# Antibody variants against a helical patch of bacterial cytidine deaminase

This site on bacterial cytidine deaminase posed a problem of mixed chemistry. An antibody Fv had to cover an alanine-rich helix and nonpolar residues on neighboring strands while accommodating charged loops at the rim. Structures and binding outcomes alike were computed, and none was measured.

Target sequence: MAGTTPAAGLLAAAKALLPLAAARYSNFPVGAVIEDDSGGVHPGVNVESVSYGLTVCAERSALFGALARGARAFRRLAVVAERLKPVLPCGACRQVLLEYAPDLVIVVEGADGRPEEIALRDLLPRPFTRLQPAP

Starting Fv: VH: QVQLVQSGAEVKKPGSSVKVSCKASGGSFSSYLMNWVRQAPGQGLEWMGGILPMFDATNYAQKFQGRVTITADKSTSTAYMELSSLRSEDTAVYYCARLPVSLDEEPIKNAVWGQGTTVTVSS VL: QSVLTQPPSASGTPGQRVTISCSGSSSNDDLVGINWYQQLPGTAPKLLIYDNNKRPSGVPDRFSGSKSGTSASLAISGLQSEDEADYYCAARRKGTNAVVFGGGIKLTVL

Predicted starting complex, target first:
């Protein structure tokens, strides 16, 4: 049964995840949810490592979990940080999200507390289209 | 205006299990972290764990890992805490509570406690 | 891992300002977001202060919280007889998000 969760509902779900974030080093909790095309909503939180390249942001955490549960097409992703409005996906997260969900709509909490929707393509108009050599 | 109403007092024998319920009314249930906190007679407050019902996401205090199971039933807006292998030192008042998060714009709605459930473990 | 330490008791007389302390167990404190709770005898705890120094609506402004380094304080000005209660600090452990309570302090109003 596919229903459409309101944008405010997705933000509320992402906000509810903040106490579960593994923000051990920055103390900058981030929660995210990704909605698949069947209306399923999948959680993610940031998981930090002292090694920069091993940190997983909430957005990728949500995508990876959704893929592991068999979801393959996605409509919206909501992301919330504890102390920053709005918070947008970082460049690495934008790149990965675009590869798996090019038509994704990003839902954020605006400075006034109201939902805002931004097309992912508007955040990364020139994505990497091929692998690059390691530096 | 959210209220948390807990199940009644229980007397249990050592080695048994107890399951305490916590029903939320007058507000949303599934998007709020529900915590369990206990207080032994004459002692302080001790966090046991919590659940986010929307995703069945649990977080347990290390001390209780393996003995506590926290669940939620979204259809009845009820959270449960089950503690197994009871000992006399598990005698306490058990509370469910919504504890505040730093970004909570309405902390009164989220900072509510149940009335407590007395569990007595006696030989 | 850090714990929250509170003195076991404190006292004051009506009208006084009393400060109740709560401190972490190490200089590298992994505890954040100090909350303060009041517990009257035979009742559930009640939130007084959250996120170190924020006061929910309905809590009198004579209650205030502060945090400096690993130490946190709850100040009660204009002490009243109904303030006689147990007071707990609480925090969230970074990484695991476990909740940690202080041992509590019994405030007696003379």
């Amino acid at each position: 049964m596919a229903g459409t969760t309101p944008a405010a509902g997705l933000l509320a779900a992402a906000k509810a995840l903040l106490p579960l974030a593994a923000a051990r080093y920055s103390n900058f909790p981030v929660g995210a949810v990704i909605e698949d095309d069947s209306g399923g909503v999948h959680p993610g939180v940031n998981v930090e490592s002292v090694s920069y390249g091993l940190t997983v942001c909430a957005e990728r955490s949500a995508l990876f979990g959704a893929l592991a549960r068999g979801a393959r097409a996605f409509r919206r992703l909501a992301v919330v940080a504890e102390r920053l409005k709005p918070v947008l996906p970082c460049g690495a997260c934008r790149q990965v999200l675009l590869e798996y969900a090019p038509d994704l709509v990003i839902v954020v909490e605006g400075a006034d507390g109201r939902p805002e929707e931004i097309a992912l393509r508007d955040l990364l108009p020139r994505p990497f289209t091929r692998l690059q050599p390691a530096p | 205006q959210v209220q948390l109403v807990q199940s009644g007092a229980e007397v249990k024998k050592p080695g048994s299990s107890v399951k305490v319920s916590c029903k939320a009314s007058g507000g949303s249930f599934s998007s709020y972290l529900m915590n369990w906190v206990r207080q032994a007679p004459g002692q302080g407050l001790e966090w046991m764990g919590g659940i986010l019902p929307m995703f069945d996401a649990t977080n347990y205090a290390q001390k209780f890992q393996g003995r506590v199971t926290i669940t939620a039933d979204k259809s009845t807006s009820t959270a449960y805490m089950e503690l197994s292998s009871l000992r006399s030192e598990d005698t306490a008042v058990y509370y469910c509570a919504r504890l505040p998060v730093s970004l909570d714009e309405e902390p009164i709605k989220n900072a509510v406690w149940g009335q407590g459930t007395t569990v007595t473990v006696s030989s | 891992q850090s714990v929250l330490t509170q003195p076991p008791s404190a006292s004051g007389t009506p009208g006084q300002r009393v400060t109740i302390s709560c401190s972490g167990s190490s200089s590298n404190d992994d505890l954040v977001g100090i909350n303060w709770y009041q517990q009257l005898p035979g009742t559930a705890p009640k939130l007084l202060i959250y996120d170190n120094n924020k006061r929910p609506s309905g809590v009198p402004d004579r209650f205030s919280g502060s945090k400096s380094g690993t130490s946190a304080s709850l100040a009660i000005s204009g002490l009243q007889s109904e303030d006689e209660a147990d007071y707990y600090c609480a925090a969230r452990r970074k990484g695991t998000n476990a909740v940690v309570f202080g041992g509590g302090i019994k405030l007696t109003v003379l």

The prefixes H: and L: mark the antibody's heavy and light chains, each numbered sequentially, and unprefixed residues belong to the target. Initially, CDR-H2 lay against the helix and strands, CDR-H3 reached from Leu18 and Pro19 to Glu82 and Lys85, and CDR-L3 met the helix's end.

## H:F55N

The H:F55N mutant was predicted to perform worse than the starting design. In CDR-H2, H:Phe55 had rested on Leu17, Val33, Val41 and Pro43. A small polar amide probably suited that greasy patch poorly, though the mutant could not be placed reliably.

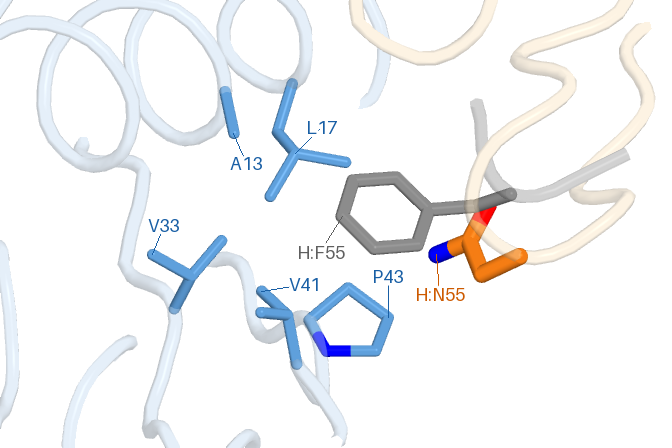
H:F55N is shown near Leu17, Val33, Val41 and Pro43, with the old side chain gray, the new one orange and target residues blue. These views use one predicted model apiece and draw its polar contacts as dashes; the text goes by what most predictions agree on, which may be fewer bonds.

## H:L103P + H:D104E

H:L103P + H:D104E seemed to enhance predicted affinity and became the best design so far. In CDR-H3, H:Leu103 had touched Leu18 and Glu82, whereas proline met Glu82 and Arg83. Neither acid at H:104 held a lasting contact.

The antibody shifted, adding contacts with Ala12, Val41 and His42 while losing heavy-chain contacts with Pro19 and Leu20. Proline may have stiffened the loop usefully, but neither change was tested alone.

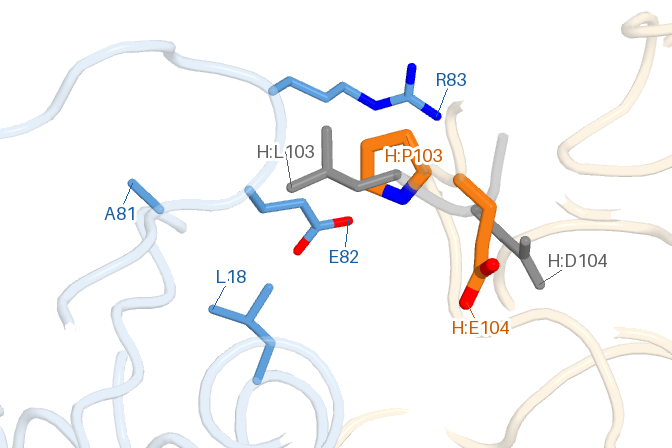
H:L103P + H:D104E is shown with Leu18, Ala81, Glu82 and Arg83.

## L:N97Y

The computed effect of L:N97Y was favorable for binding, and it joined the best design so far. In CDR-L3, asparagine had touched only Pro19. Tyrosine covered Pro19 and Leu20 and hydrogen-bonded to the Ala16 backbone, suggesting that a ring with a polar tip suited the helix's end. A backbone hydrogen bond to Pro19 also passed from L:Thr96 to L:Gly95.

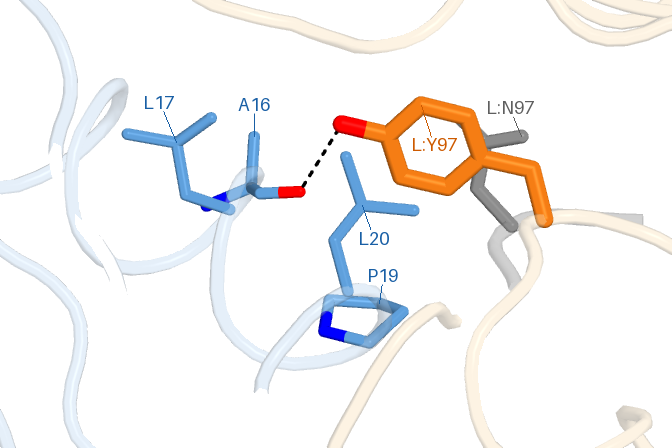
L:N97Y is shown with Ala16, Leu17, Pro19 and Leu20.

## H:P103E + L:G95I

The H:P103E + L:G95I mutant was predicted to perform far worse than the best design so far, and its placement was uncertain. Glutamate replaced a proline beside Glu82, perhaps causing repulsion. Isoleucine may have strained the backbone through which L:Gly95 had bonded to Pro19. Either could have been responsible.

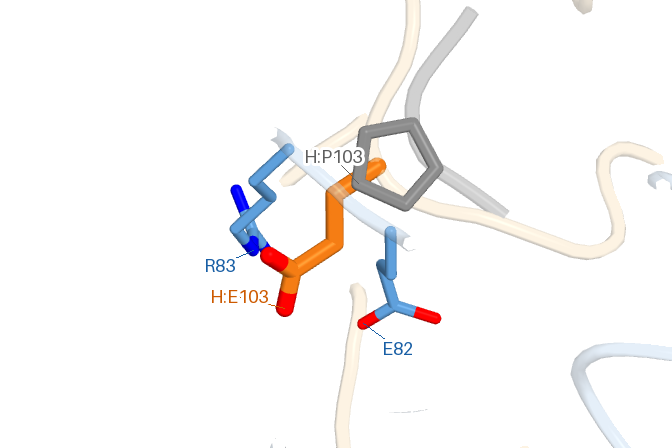
H:P103E is overlaid on the earlier pose beside Glu82 and Arg83.

## H:V101F + L:R92L

H:V101F + L:R92L seemed to diminish predicted affinity sharply. H:Val101 had grazed Lys15, Ala16 and Pro19, and the larger phenylalanine found no stable contact. Leucine at L:92 touched Pro19 as arginine had. These small differences did not explain so large a loss.

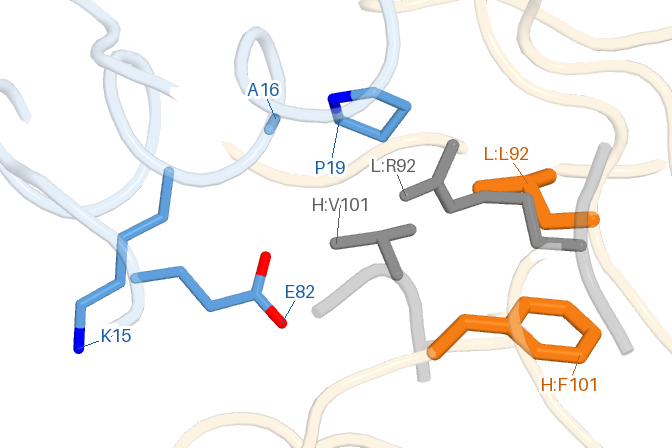
H:V101F + L:R92L is shown with Lys15, Ala16, Pro19 and Glu82.

## H:S31L + H:Y32I

The modelled effect of H:S31L + H:Y32I, both in CDR-H1, was unfavorable for binding. Leucine stayed against Ala12 and Ala13 but lost serine's hydrogen bond to the Gly9 backbone, while isoleucine gave up tyrosine's contact with Ala12. Packing elsewhere also thinned at Val33, Val41 and Arg83.

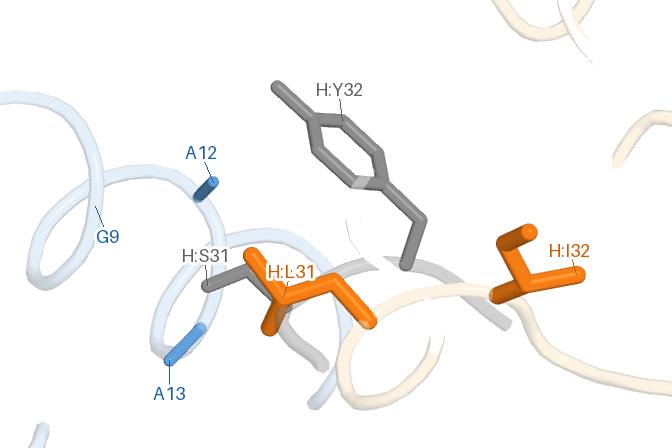
H:S31L + H:Y32I is shown with Gly9, Ala12 and Ala13.

## L:D51E + L:T96L

The L:D51E + L:T96L mutant was predicted to bind less well than the best design so far. Despite keeping the charge, glutamate lost the salt bridge from CDR-L2 to Arg83. L:Thr96 had brushed Pro19 and Leu20, and leucine held neither. The pose moved, gaining contacts with Pro19, Asn27 and Lys85 but taking H:Ser31 off the helix.

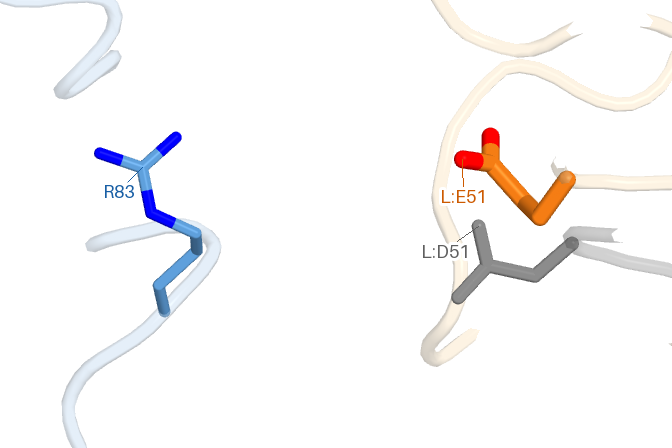
L:D51E is shown with Arg83.

## H:L52F + H:E105L

H:L52F + H:E105L appeared to weaken computed affinity greatly. Phenylalanine kept leucine's contacts with Ala16 and Leu17 and added Ala13. H:Leu105 lay on Ala12, Lys15 and Ala16, whereas the glutamate had been free. However, H:Pro103 left Glu82 and Arg83, and the L:Asp51 salt bridge broke, so extra bulk on the helix may have disturbed the fit at the rim.

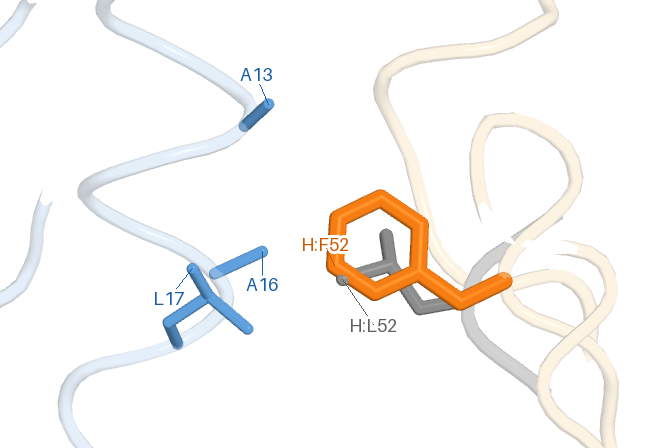
H:L52F is shown with Ala13, Ala16 and Leu17.

## H:S30N + H:P107W

For H:S30N + H:P107W, the predicted effect on binding was unfavorable. Neither residue at H:30 engaged the target. Unlike proline, tryptophan reached Ala12, Lys15 and Ala16, and H:Glu104 gained salt bridges to Lys15 and Lys85. H:Pro103 again lost Glu82 and Arg83, which may have outweighed those gains.

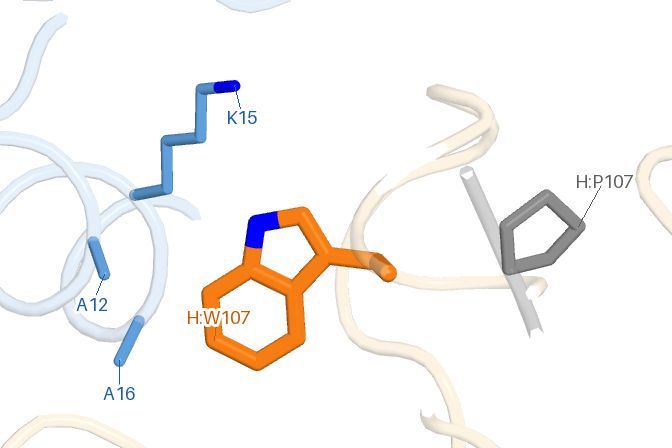
H:P107W is shown with Ala12, Lys15 and Ala16.

## H:F55Q

The H:F55Q mutant was predicted to perform far worse than the best design so far. The ring had spanned Ala13, Leu17, Val33, Val41, His42 and Pro43, and glutamine yielded no dependable pose. As with asparagine, a polar amide apparently could not replace that broad nonpolar surface.

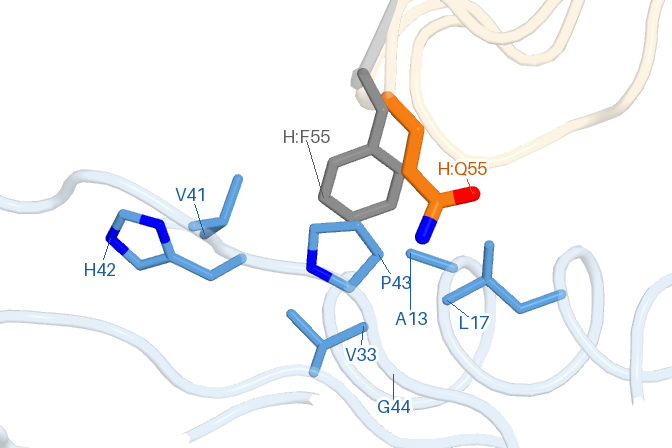
H:F55Q is overlaid on the earlier pose near Leu17, Val33, Val41 and Pro43.

## H:Y32V + L:D51E

H:Y32V + L:D51E seemed to lower predicted affinity. The shorter valine lost tyrosine's contact with Ala12, and glutamate again failed to pair with Arg83. The hydrogen bond from H:Ser31 to Gly9 also disappeared, although L:Tyr97 gained packing against Ala16. The cost could not be assigned to either change.

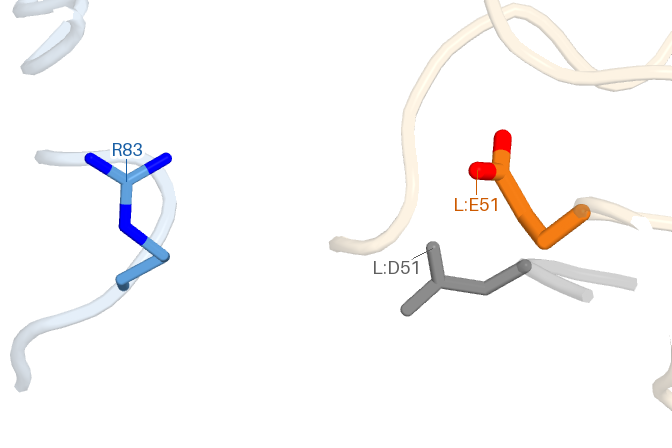
L:D51E is shown beside Arg83.

## H:M54F + H:S102V

The computed effect of H:M54F + H:S102V was unfavorable for binding. Phenylalanine kept methionine's contacts with Ala13 and Val41 and added Thr5. Valine settled on Leu18 and Pro19, whereas serine had only skimmed Lys15, Leu18 and Glu82. The L:Asp51 salt bridge was lost, but the contacts gave no clear explanation.

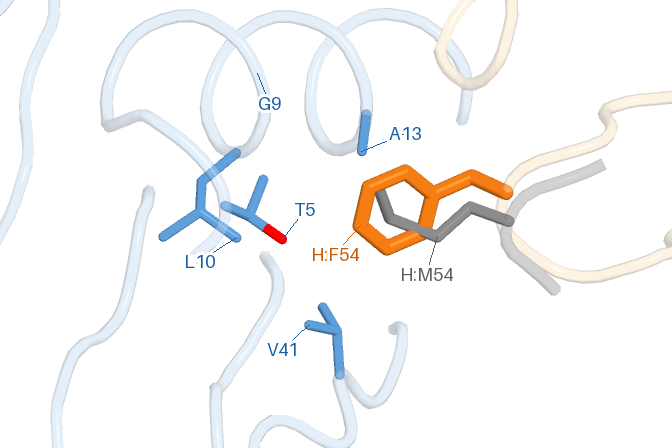
H:M54F is shown with Thr5, Gly9, Leu10, Ala13 and Val41.

## H:F55N + H:S102I

The H:F55N + H:S102I mutant was expected to bind far more weakly than the best design so far, and no reliable pose emerged. Removing the ring from between helix and strands was the likely cause, since H:F55N had been unfavorable alone. The effect of isoleucine at the lightly engaged H:102 remained unknown.

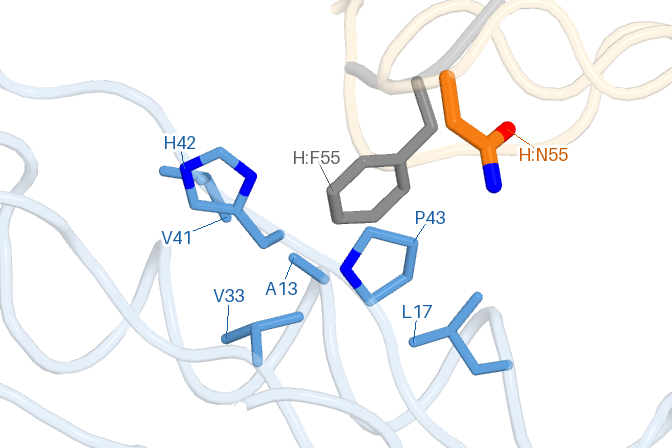
H:F55N is shown with Ala13, Leu17, Val33, Val41, His42 and Pro43.

## H:Y32E + H:F55M

H:Y32E + H:F55M seemed to reduce modelled affinity steeply. Glutamate lost tyrosine's contact with Ala12, and methionine retained only Val33 and Pro43 from the ring's patch. Nonpolar character alone may have been insufficient at H:55, though the new charge could also have contributed.

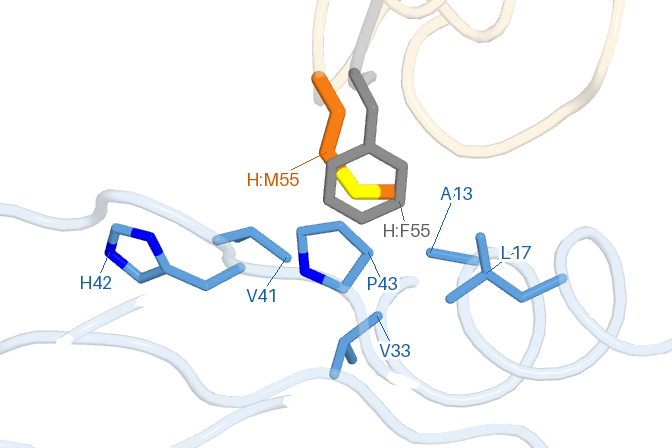
H:F55M is shown with Ala13, Leu17, Val33, Val41, His42 and Pro43.

## H:L52F + H:F55M

For H:L52F + H:F55M, the predicted effect on binding was strongly unfavorable. H:Phe52 kept Ala16 but traded Leu17 for Ala13, while H:Met55 held only Pro43. Neither position now covered Leu17, and contacts with Arg83 vanished too. A ring at H:52 apparently could not stand in for one at H:55.

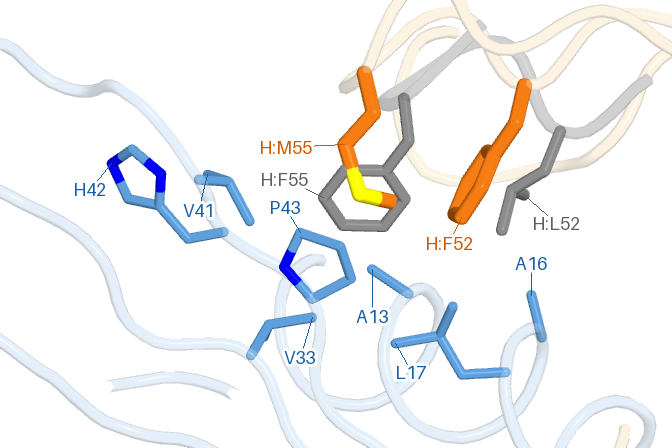
H:L52F + H:F55M is shown near Ala13, Ala16, Leu17 and Pro43.

## H:A57M + H:S102V

The H:A57M + H:S102V mutant was predicted to outperform the best design so far, and both changes were kept. Alanine had made no lasting contact, but methionine reached Leu17 and Pro43, extending CDR-H2's nonpolar cover. Valine turned serine's glancing touch on Leu18 into packing. The gain came despite lost contacts with Arg83, including the L:Asp51 salt bridge, though L:Lys54 also ceased to sit near that like charge.

H:S102V had also appeared in an unfavorable pair, so its partner probably mattered, but neither change was isolated.

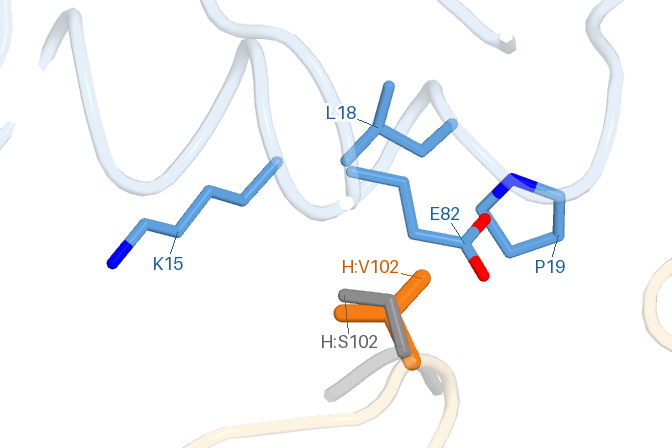
H:S102V is shown with Lys15, Leu18, Pro19 and Glu82.

## H:A57M + H:S102V + H:L103P + H:D104E + L:N97Y

This combination was the best overall. It had a confidently modelled interface and was predicted to bind far better than the start.

Final Fv: VH: QVQLVQSGAEVKKPGSSVKVSCKASGGSFSSYLMNWVRQAPGQGLEWMGGILPMFDMTNYAQKFQGRVTITADKSTSTAYMELSSLRSEDTAVYYCARLPVVPEEEPIKNAVWGQGTTVTVSS VL: QSVLTQPPSASGTPGQRVTISCSGSSSNDDLVGINWYQQLPGTAPKLLIYDNNKRPSGVPDRFSGSKSGTSASLAISGLQSEDEADYYCAARRKGTYAVVFGGGIKLTVL

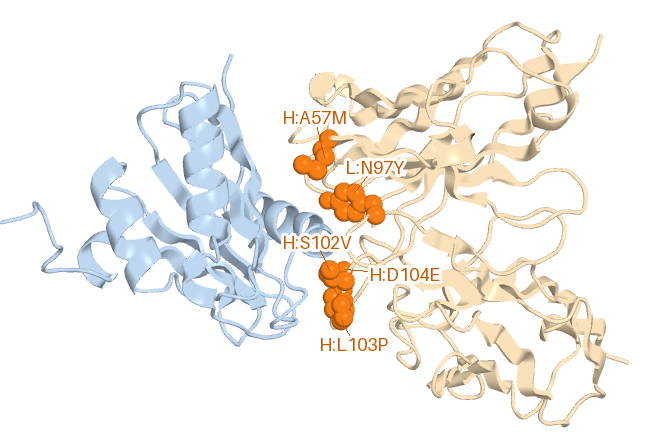
The final complex is shown with the target pale blue, the antibody pale orange and side chains that differ from the start as orange spheres.

## What the predictions favored

The clearest preference was for phenylalanine at H:55, bridging helix and strands. Amides there were unfavorable, as were both pairs containing methionine. Around it, the predictions favored nonaromatic, nonpolar side chains: H:Leu52, H:Met54 and H:Met57. At the helix's end, they favored tyrosine at L:97, which combined packing with a hydrogen bond to the target backbone and was the only gain traced to a single change.

Paired changes gave weaker support for a small hydrogen-bonding residue at H:31, tyrosine at H:32, glycine at L:95, and compact H:Val101, H:Val102 and H:Pro103 facing Pro19, Leu18 and Glu82.

The changes to avoid, also judged from pairs, were aromatic bulk at H:52, H:54, H:101 or H:107, an acid at H:103, and glutamate at L:51. The Arg83 salt bridge was dispensable, and added contacts did not by themselves ensure better predicted binding.